The surface covered by this nanobody lies on ATP synthase subunit delta from Lachnospiraceae, possibly a single domain of it. Two helical stretches and nearby loops present aromatic and aliphatic side chains among charged ones, mostly basic. All structures and binding effects here are predictions from computer-modelled interfaces, not measurements.

Target sequence: MTQTVINYAKVLYELQIPDEIVMEAETYFQNVPELGDALANPVIPLNEKYAVIEDLFTDQMKNFLKTVCKNGRMRQIREIFDVYQTYSKSQRNILQATLVYVTEPTEEQKEKFKVFLKERYGCRGVELKLLEDRELIGGFVLRAGEREFDWSIRGRIKQLEQKLIRR

Starting nanobody: QVQLQESGGGLVQAGGSLRLSCAASGSISITIDVTWYRQAPGKQREWVATMDFLDRTYYASSVEGRFTLSRDNAKNTVYLQMNSLKPEDTAVYYCNLETVRSEYWGQGTQVTVSS

In silico complex, binder last:
Amino acid sequence: MTQTVINYAKVLYELQIPDEIVMEAETYFQNVPELGDALANPVIPLNEKYAVIEDLFTDQMKNFLKTVCKNGRMRQIREIFDVYQTYSKSQRNILQATLVYVTEPTEEQKEKFKVFLKERYGCRGVELKLLEDRELIGGFVLRAGEREFDWSIRGRIKQLEQKLIRR
Amino acid sequence: QVQLQESGGGLVQAGGSLRLSCAASGSISITIDVTWYRQAPGKQREWVATMDFLDRTYYASSVEGRFTLSRDNAKNTVYLQMNSLKPEDTAVYYCNLETVRSEYWGQGTQVTVSS
């Protein structure tokens, strides 16, 4: 991984393109390896490379890809995307969490758990994985990092009663 | 700075009803629990009822079936409807707000139930 690749990945991040649009472009290069080869080929005129980029990619991605192409870095385009993904996650501070349930949570409940985690950990976002556990008597258990938060019905009643004991 | 404002206390005859309010104002982090406690003179503080951030409600056995929690999200207010009041319900009622970052207490509101 070169400093040039890192610099292009940082520029891509700074453009503030929605991540799903960046991932779509990355997937296209993964699925059509001939595209990267053609755009990297010095024999092909730059205007023809630009025409291909115009036809295949969104306005938000076109200018970045043209710049990579003009500067002769298309052979590294997949590495640039890989570094972008790592850098983007590090900058977003996205927490991974699991919500264990018996009764599937509503969208409102899922958002409440995400907001709780964002406030608790100071992260910018949460990726919430759902896991059904028929052994859970009722309510929810939330796992994030090395922590487990017990919102089962029995656990909540015990926690609330314990606050009274600490006079 | 979060401020809790309790209201709705007063003097009522046995068998009557009161509705307590707990209104939060100011910049608050996400609320986990809104809890009512009560304390009669010379007695230990007693848990009464809790509403959690998932809108589940929990009641002490001494009040279940008589007291009901509800919430008005637009006003950021939790209500405790107290029906079929008994002299043993006489106490200062405290609202407790637990957030992700901090815990807040109201000043209390007196409920007096005469026979």

Numbering is sequential along each chain, not by an antibody scheme. At the start, the binder's CDR1 and CDR3 meet the target helix bearing Phe116 and Glu119. CDR2 reaches the target's Lys112, Phe113, Phe140, Trp151, Arg156 and Leu160, while the framework lies against Leu164 and Arg167. Each trial mutates the reference, the best design so far, and is compared with it.

Trial 1 combines I30F in CDR1 with Y58F in CDR2, and the variant's predicted affinity comes out far ahead of the starting design's. Binder Phe30 keeps isoleucine's contacts with target Val115 and Glu119 and adds Phe116. Phe58, lacking tyrosine's hydroxyl, stays on target Arg156 and Leu160 and adds Ile153 and Ile157. Both plausibly bury more nonpolar surface, though their contributions cannot be separated. The pair becomes the reference.

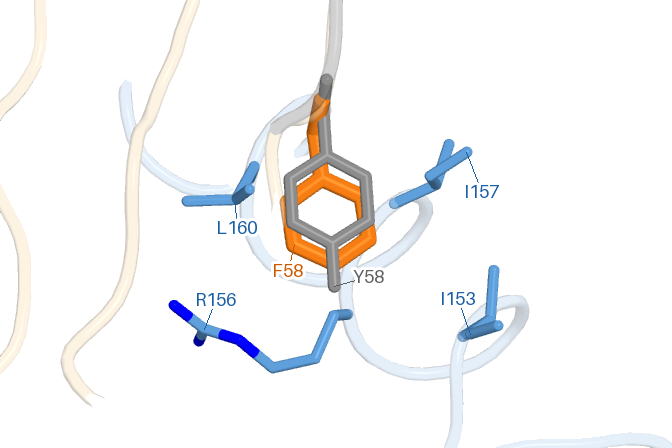
Y58F beside target Ile153, Arg156, Ile157 and Leu160, with the old side chain gray, the new one orange and target residues blue. Each close-up shows one of several predicted models, with close polar atoms joined by dashes; the text follows the consensus of the predictions, so the two can differ.

In trial 2, D33E in CDR1 with R56W in CDR2 seems strongly unfavorable to predicted binding. Binder Asp33 forms a salt bridge with target Arg156, while Arg56 hydrogen-bonds to the backbone of target Trp151 but sits near the like-charged Arg156. The variant has no reliable modelled pose, so neither the longer acid nor the indole can be singled out.

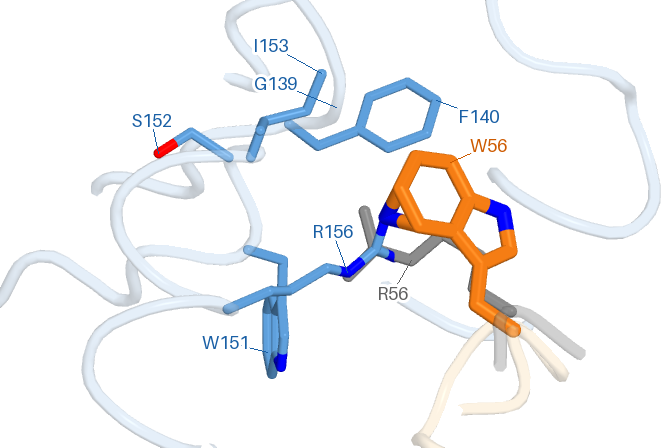
R56W near target Gly139, Phe140, Trp151, Ile153 and Arg156.

Trial 3 pairs D52R in CDR2 with R101V in CDR3, and much predicted affinity is lost. Binder Asp52 only grazes target Trp151 and Arg156, and Arg101 forms a salt bridge with target Glu119. No dependable pose emerges. Placing a positive charge near Arg156 and removing Glu119's partner could each contribute.

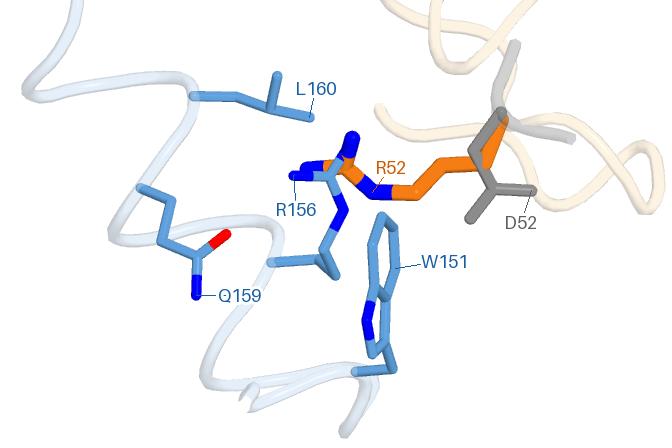
D52R, overlaid on the earlier pose, near target Trp151, Arg156 and Leu160.

Trial 4 makes F58Q alone, and its computed affinity falls far behind the reference's. In this reference, the binder's ring covers target Ile153, Arg156, Ile157 and Leu160. The glutamine variant cannot be placed with confidence, which suggests that the packing matters with the present neighbors and that a neutral amide does not replace it.

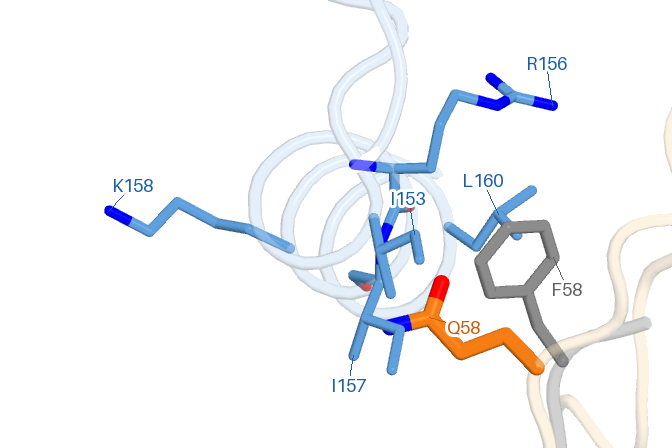
F58Q, overlaid on the earlier pose, beside target Ile153, Arg156, Ile157 and Leu160.

In trial 5, F58Y with R101Y appears very unfavorable to modelled binding. The hydroxyl returns to binder position 58, and position 101 gives up the charge that pairs with target Glu119. The pose is uncertain. The starting design accommodates Tyr58, so that residue alone is an incomplete explanation.

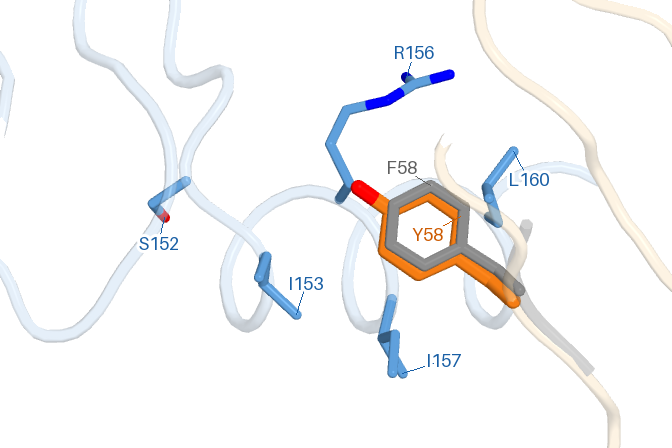
F58Y, overlaid on the earlier pose, beside target Ile153, Arg156, Ile157 and Leu160.

As a result of D52Q in trial 6, predicted affinity is lost. The nanobody adopts a different pose, in which Gln52 hydrogen-bonds to the backbone of target Ser90 and rests against Ser90 and Ile94. Although Asp52 makes little direct contact, its negative charge near target Arg156 may help hold the original arrangement.

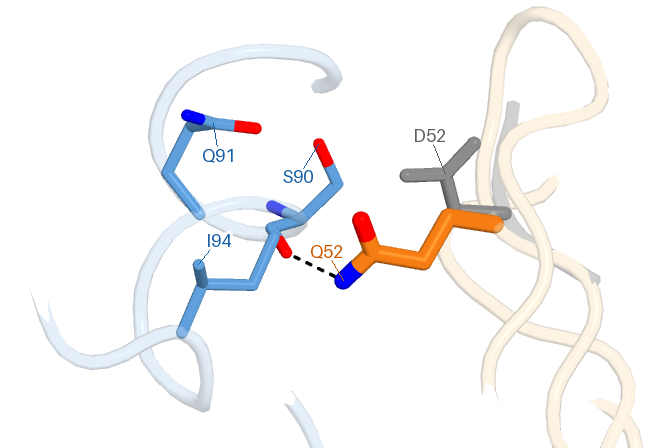
D52Q, with the old binder overlaid on the new pose, near target Ser90, Gln91 and Ile94.

Trial 7 makes I32S in CDR1, and the variant's expected affinity comes out far behind. Binder Ile32 sits against target Phe116 and Trp151. Serine is probably too small and polar to cover those rings, though the variant yields no trustworthy pose to confirm this.

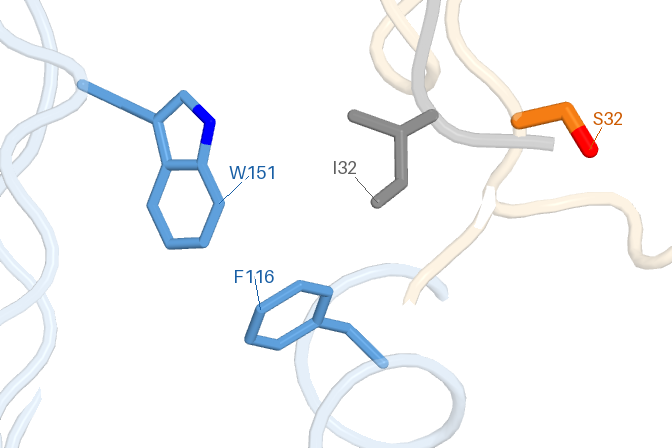
I32S beside target Phe116 and Trp151.

In trial 8, F53R in CDR2 seems highly unfavorable to predicted binding. Binder Phe53 nestles against target Lys112, Phe113 and Trp151, and its backbone hydrogen-bonds to Lys112. No convincing pose is found with arginine, which would bring a positive charge into an aromatic patch beside a lysine.

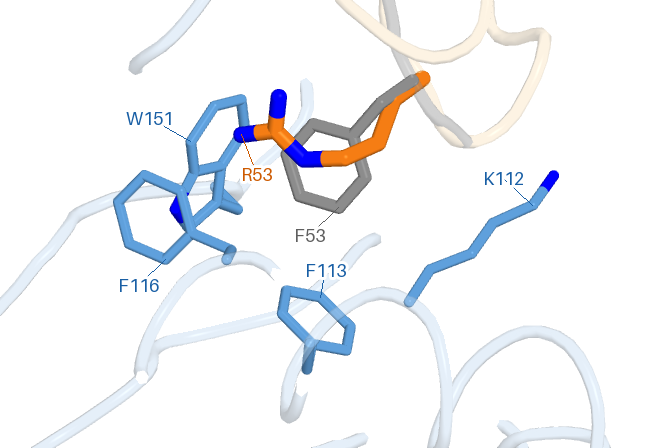
F53R, overlaid on the earlier pose, among target Lys112, Phe113, Phe116 and Trp151.

Trial 9 joins I32V with F58D, and computed affinity drops steeply. Valine shortens the binder side chain facing target Phe116 and Trp151, while aspartate replaces the ring on Ile153, Arg156, Ile157 and Leu160. Both remove nonpolar surface, but with the pose unresolved the loss cannot be assigned to either.

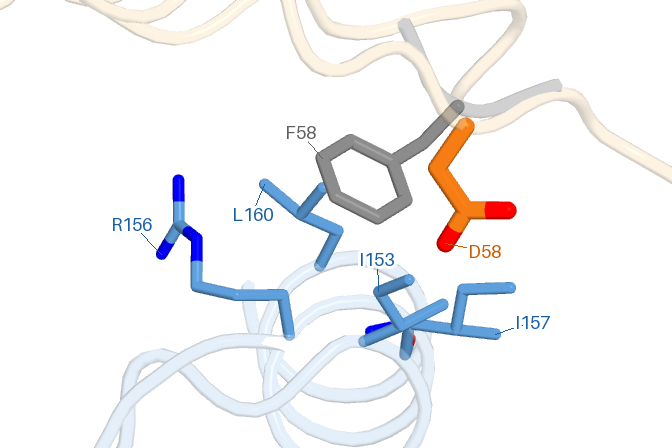
F58D, overlaid on the earlier pose, beside target Ile153, Arg156, Ile157 and Leu160.

Trial 10 combines F30W and F53W, and predicted affinity ends up far behind the reference's. The two binder phenylalanines lie along the same target helix, Phe30 on Val115, Phe116 and Glu119, and Phe53 on Lys112 and Phe113. The variant has no reliable pose. One or both indoles may be too bulky.

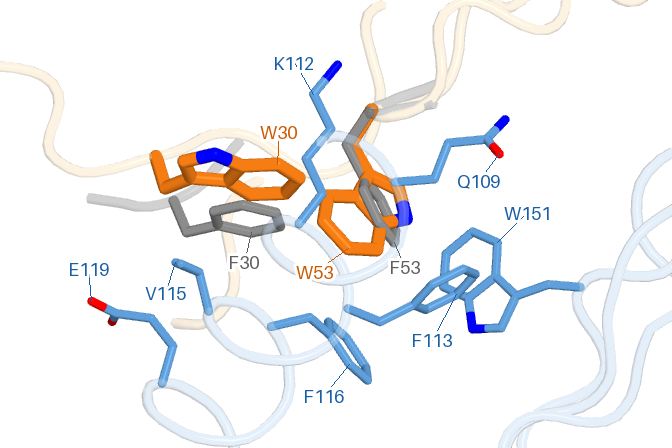
F30W and F53W, overlaid on the earlier pose, near target Lys112, Phe113, Val115, Phe116, Glu119 and Trp151.

In trial 11, T31I in CDR1 with R56W seems favorable to predicted binding. Binder position 31 makes no steady target contact before or after. Trp56 gives up arginine's hydrogen bond to the backbone of target Trp151 and lies against Gly139, Ile153 and Arg156, plausibly turning repulsion into packing. Binder Phe30 adds contact with target Lys112 and a backbone hydrogen bond to Glu119, and binder Thr35 hydrogen-bonds to target Lys163, while some packing on Leu160 and Leu164 disappears.

The pair becomes the reference. R56W also appears in trial 2, so its partner mutation evidently matters, and neither change here earns sole credit.

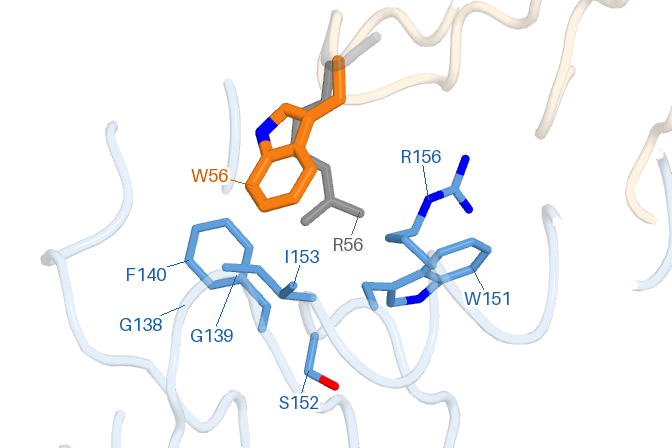
R56W near target Gly139, Phe140, Trp151, Ile153 and Arg156.

Trial 12 pairs I32W with E103Q in CDR3, and a great deal of modelled affinity is lost. Binder Ile32 touches target Phe116, and Glu103 by now forms a salt bridge with target Arg166. Neither replacement holds a steady contact. Binder Ile31 moves onto the target helix as Phe30 loses Lys112, Phe116 and its hydrogen bond, suggesting that CDR1 rearranges, perhaps around the bulky indole.

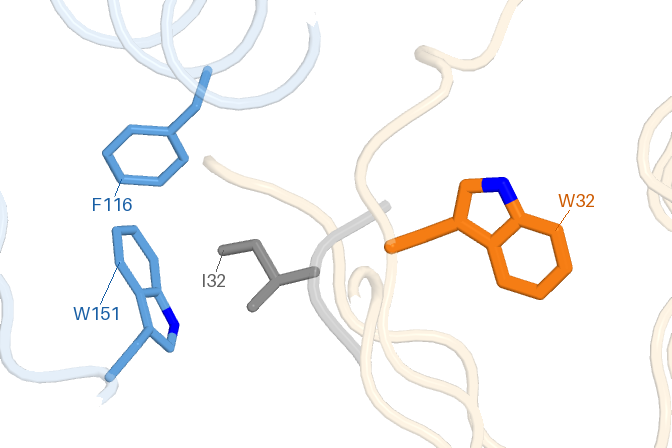
I32W near target Phe116 and Trp151.

Trial 13 makes N96L in CDR3, and predicted affinity comes out about even. Binder Asn96 only brushes target Arg166, whereas leucine packs against it. Binder Glu98 gains a salt bridge to Arg166 and Tyr37 a hydrogen bond to the backbone of target Lys163, while binder Asp52 loses contact with Arg156. These changes bring no clear benefit, and the reference stays.

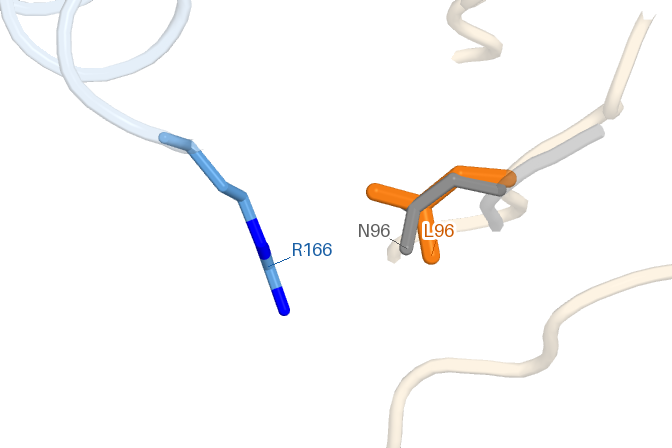
N96L beside target Arg166.

In trial 14, D33G with R101H appears strongly unfavorable to computed binding. Glycine abandons binder Asp33's salt bridges to target Arg156 and Lys163. His101 scarcely reaches target Glu119, whose backbone Arg101 hydrogen-bonds in the reference. The pose shifts, and binder Phe30 and Thr35 lose their hydrogen bonds. Some new packing appears, apparently too little to replace the polar anchors.

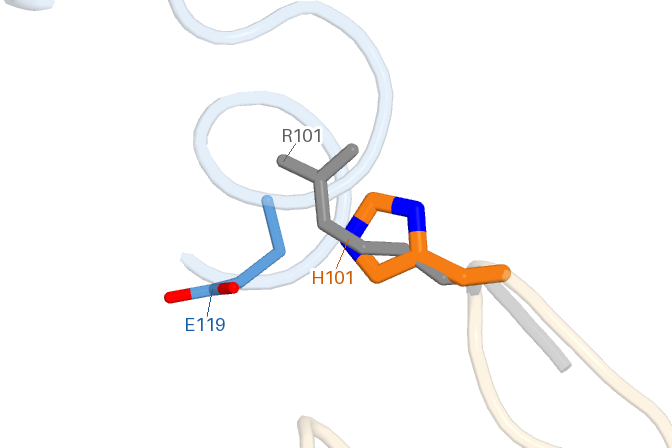
R101H beside target Glu119.

Trial 15 combines S29A in CDR1 with F53M, and predicted affinity is lost. Binder position 29 is at the fringe of target Glu119 either way. Met53 keeps the backbone hydrogen bond to target Lys112 and the packing on Phe113 and Trp151, but trades packing on Lys112 for Phe116. Binder Asp55 also approaches the like-charged target Glu108. A flexible chain may fit less well than a ring, though S29A could contribute.

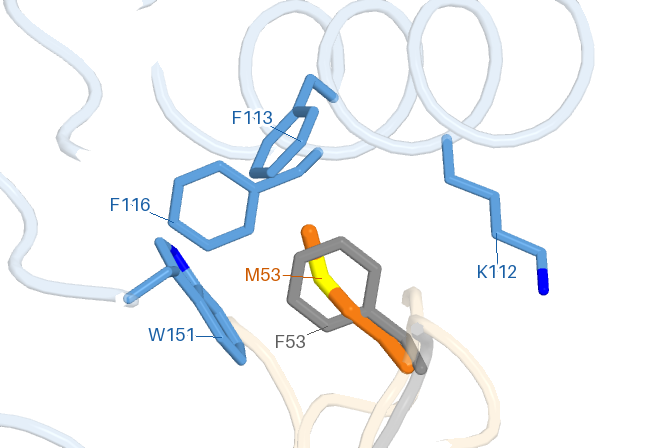
F53M among target Lys112, Phe113, Phe116 and Trp151.

Trial 16 makes F58E, and the variant's predicted affinity comes out ahead. In this reference, binder Phe58 touches only target Arg156 and Leu160. Glu58 keeps Leu160, and binder Leu54 gains contact with target Trp151, while Trp47, Asp52 and Trp56 each give up some packing. The contacts do not readily explain the gain. An acid may suit the basic surroundings, although Glu58 forms no salt bridge. The glutamine and aspartate of earlier trials sit in a different background, before Ile31 and Trp56, where the ring makes broader contact. F58E is carried forward.

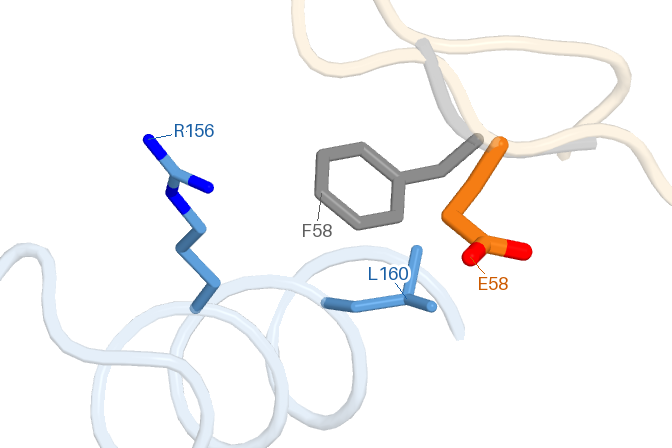
F58E beside target Arg156 and Leu160.

The best design overall carries I30F, T31I, R56W and Y58E relative to the start. Its predicted binding is far better, and its interface is modelled with confidence.

Final nanobody: QVQLQESGGGLVQAGGSLRLSCAASGSISFIIDVTWYRQAPGKQREWVATMDFLDWTEYASSVEGRFTLSRDNAKNTVYLQMNSLKPEDTAVYYCNLETVRSEYWGQGTQVTVSS

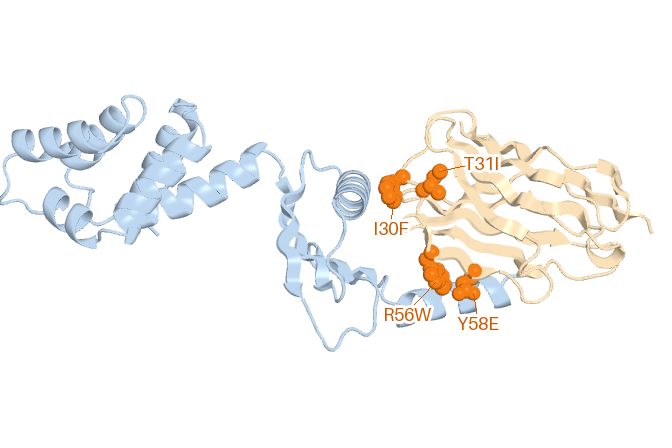
The final complex, with the target pale blue, the binder pale orange and side chains that differ from the start as orange spheres.

The predictions favor well-fitted hydrophobic side chains over the target's Phe113, Val115, Phe116, Phe140 and Trp151, supplied by the binder's Phe30, Ile32, Phe53, Leu54 and Val100. Variants that shrink or enlarge Ile32, or replace Phe53, all fare worse, though most carry a second mutation.

Around that patch, they favor acidic binder residues facing the target's basic ones: Asp33 at Lys163, Asp52 at Arg156, Asp55 at Lys112 and Glu103 at Arg166. Binder Arg101 serves target Glu119, and Trp56, introduced alongside Ile31, rests against Arg156. Binder position 58, over target Leu160, appears to depend on its neighbors, with phenylalanine preferred to glutamine in the earlier background and glutamate to phenylalanine in the later one.

The models argue against polar or charged side chains in the aromatic patch, oversized rings beside it, and removing the acids that face Arg156 and Lys163.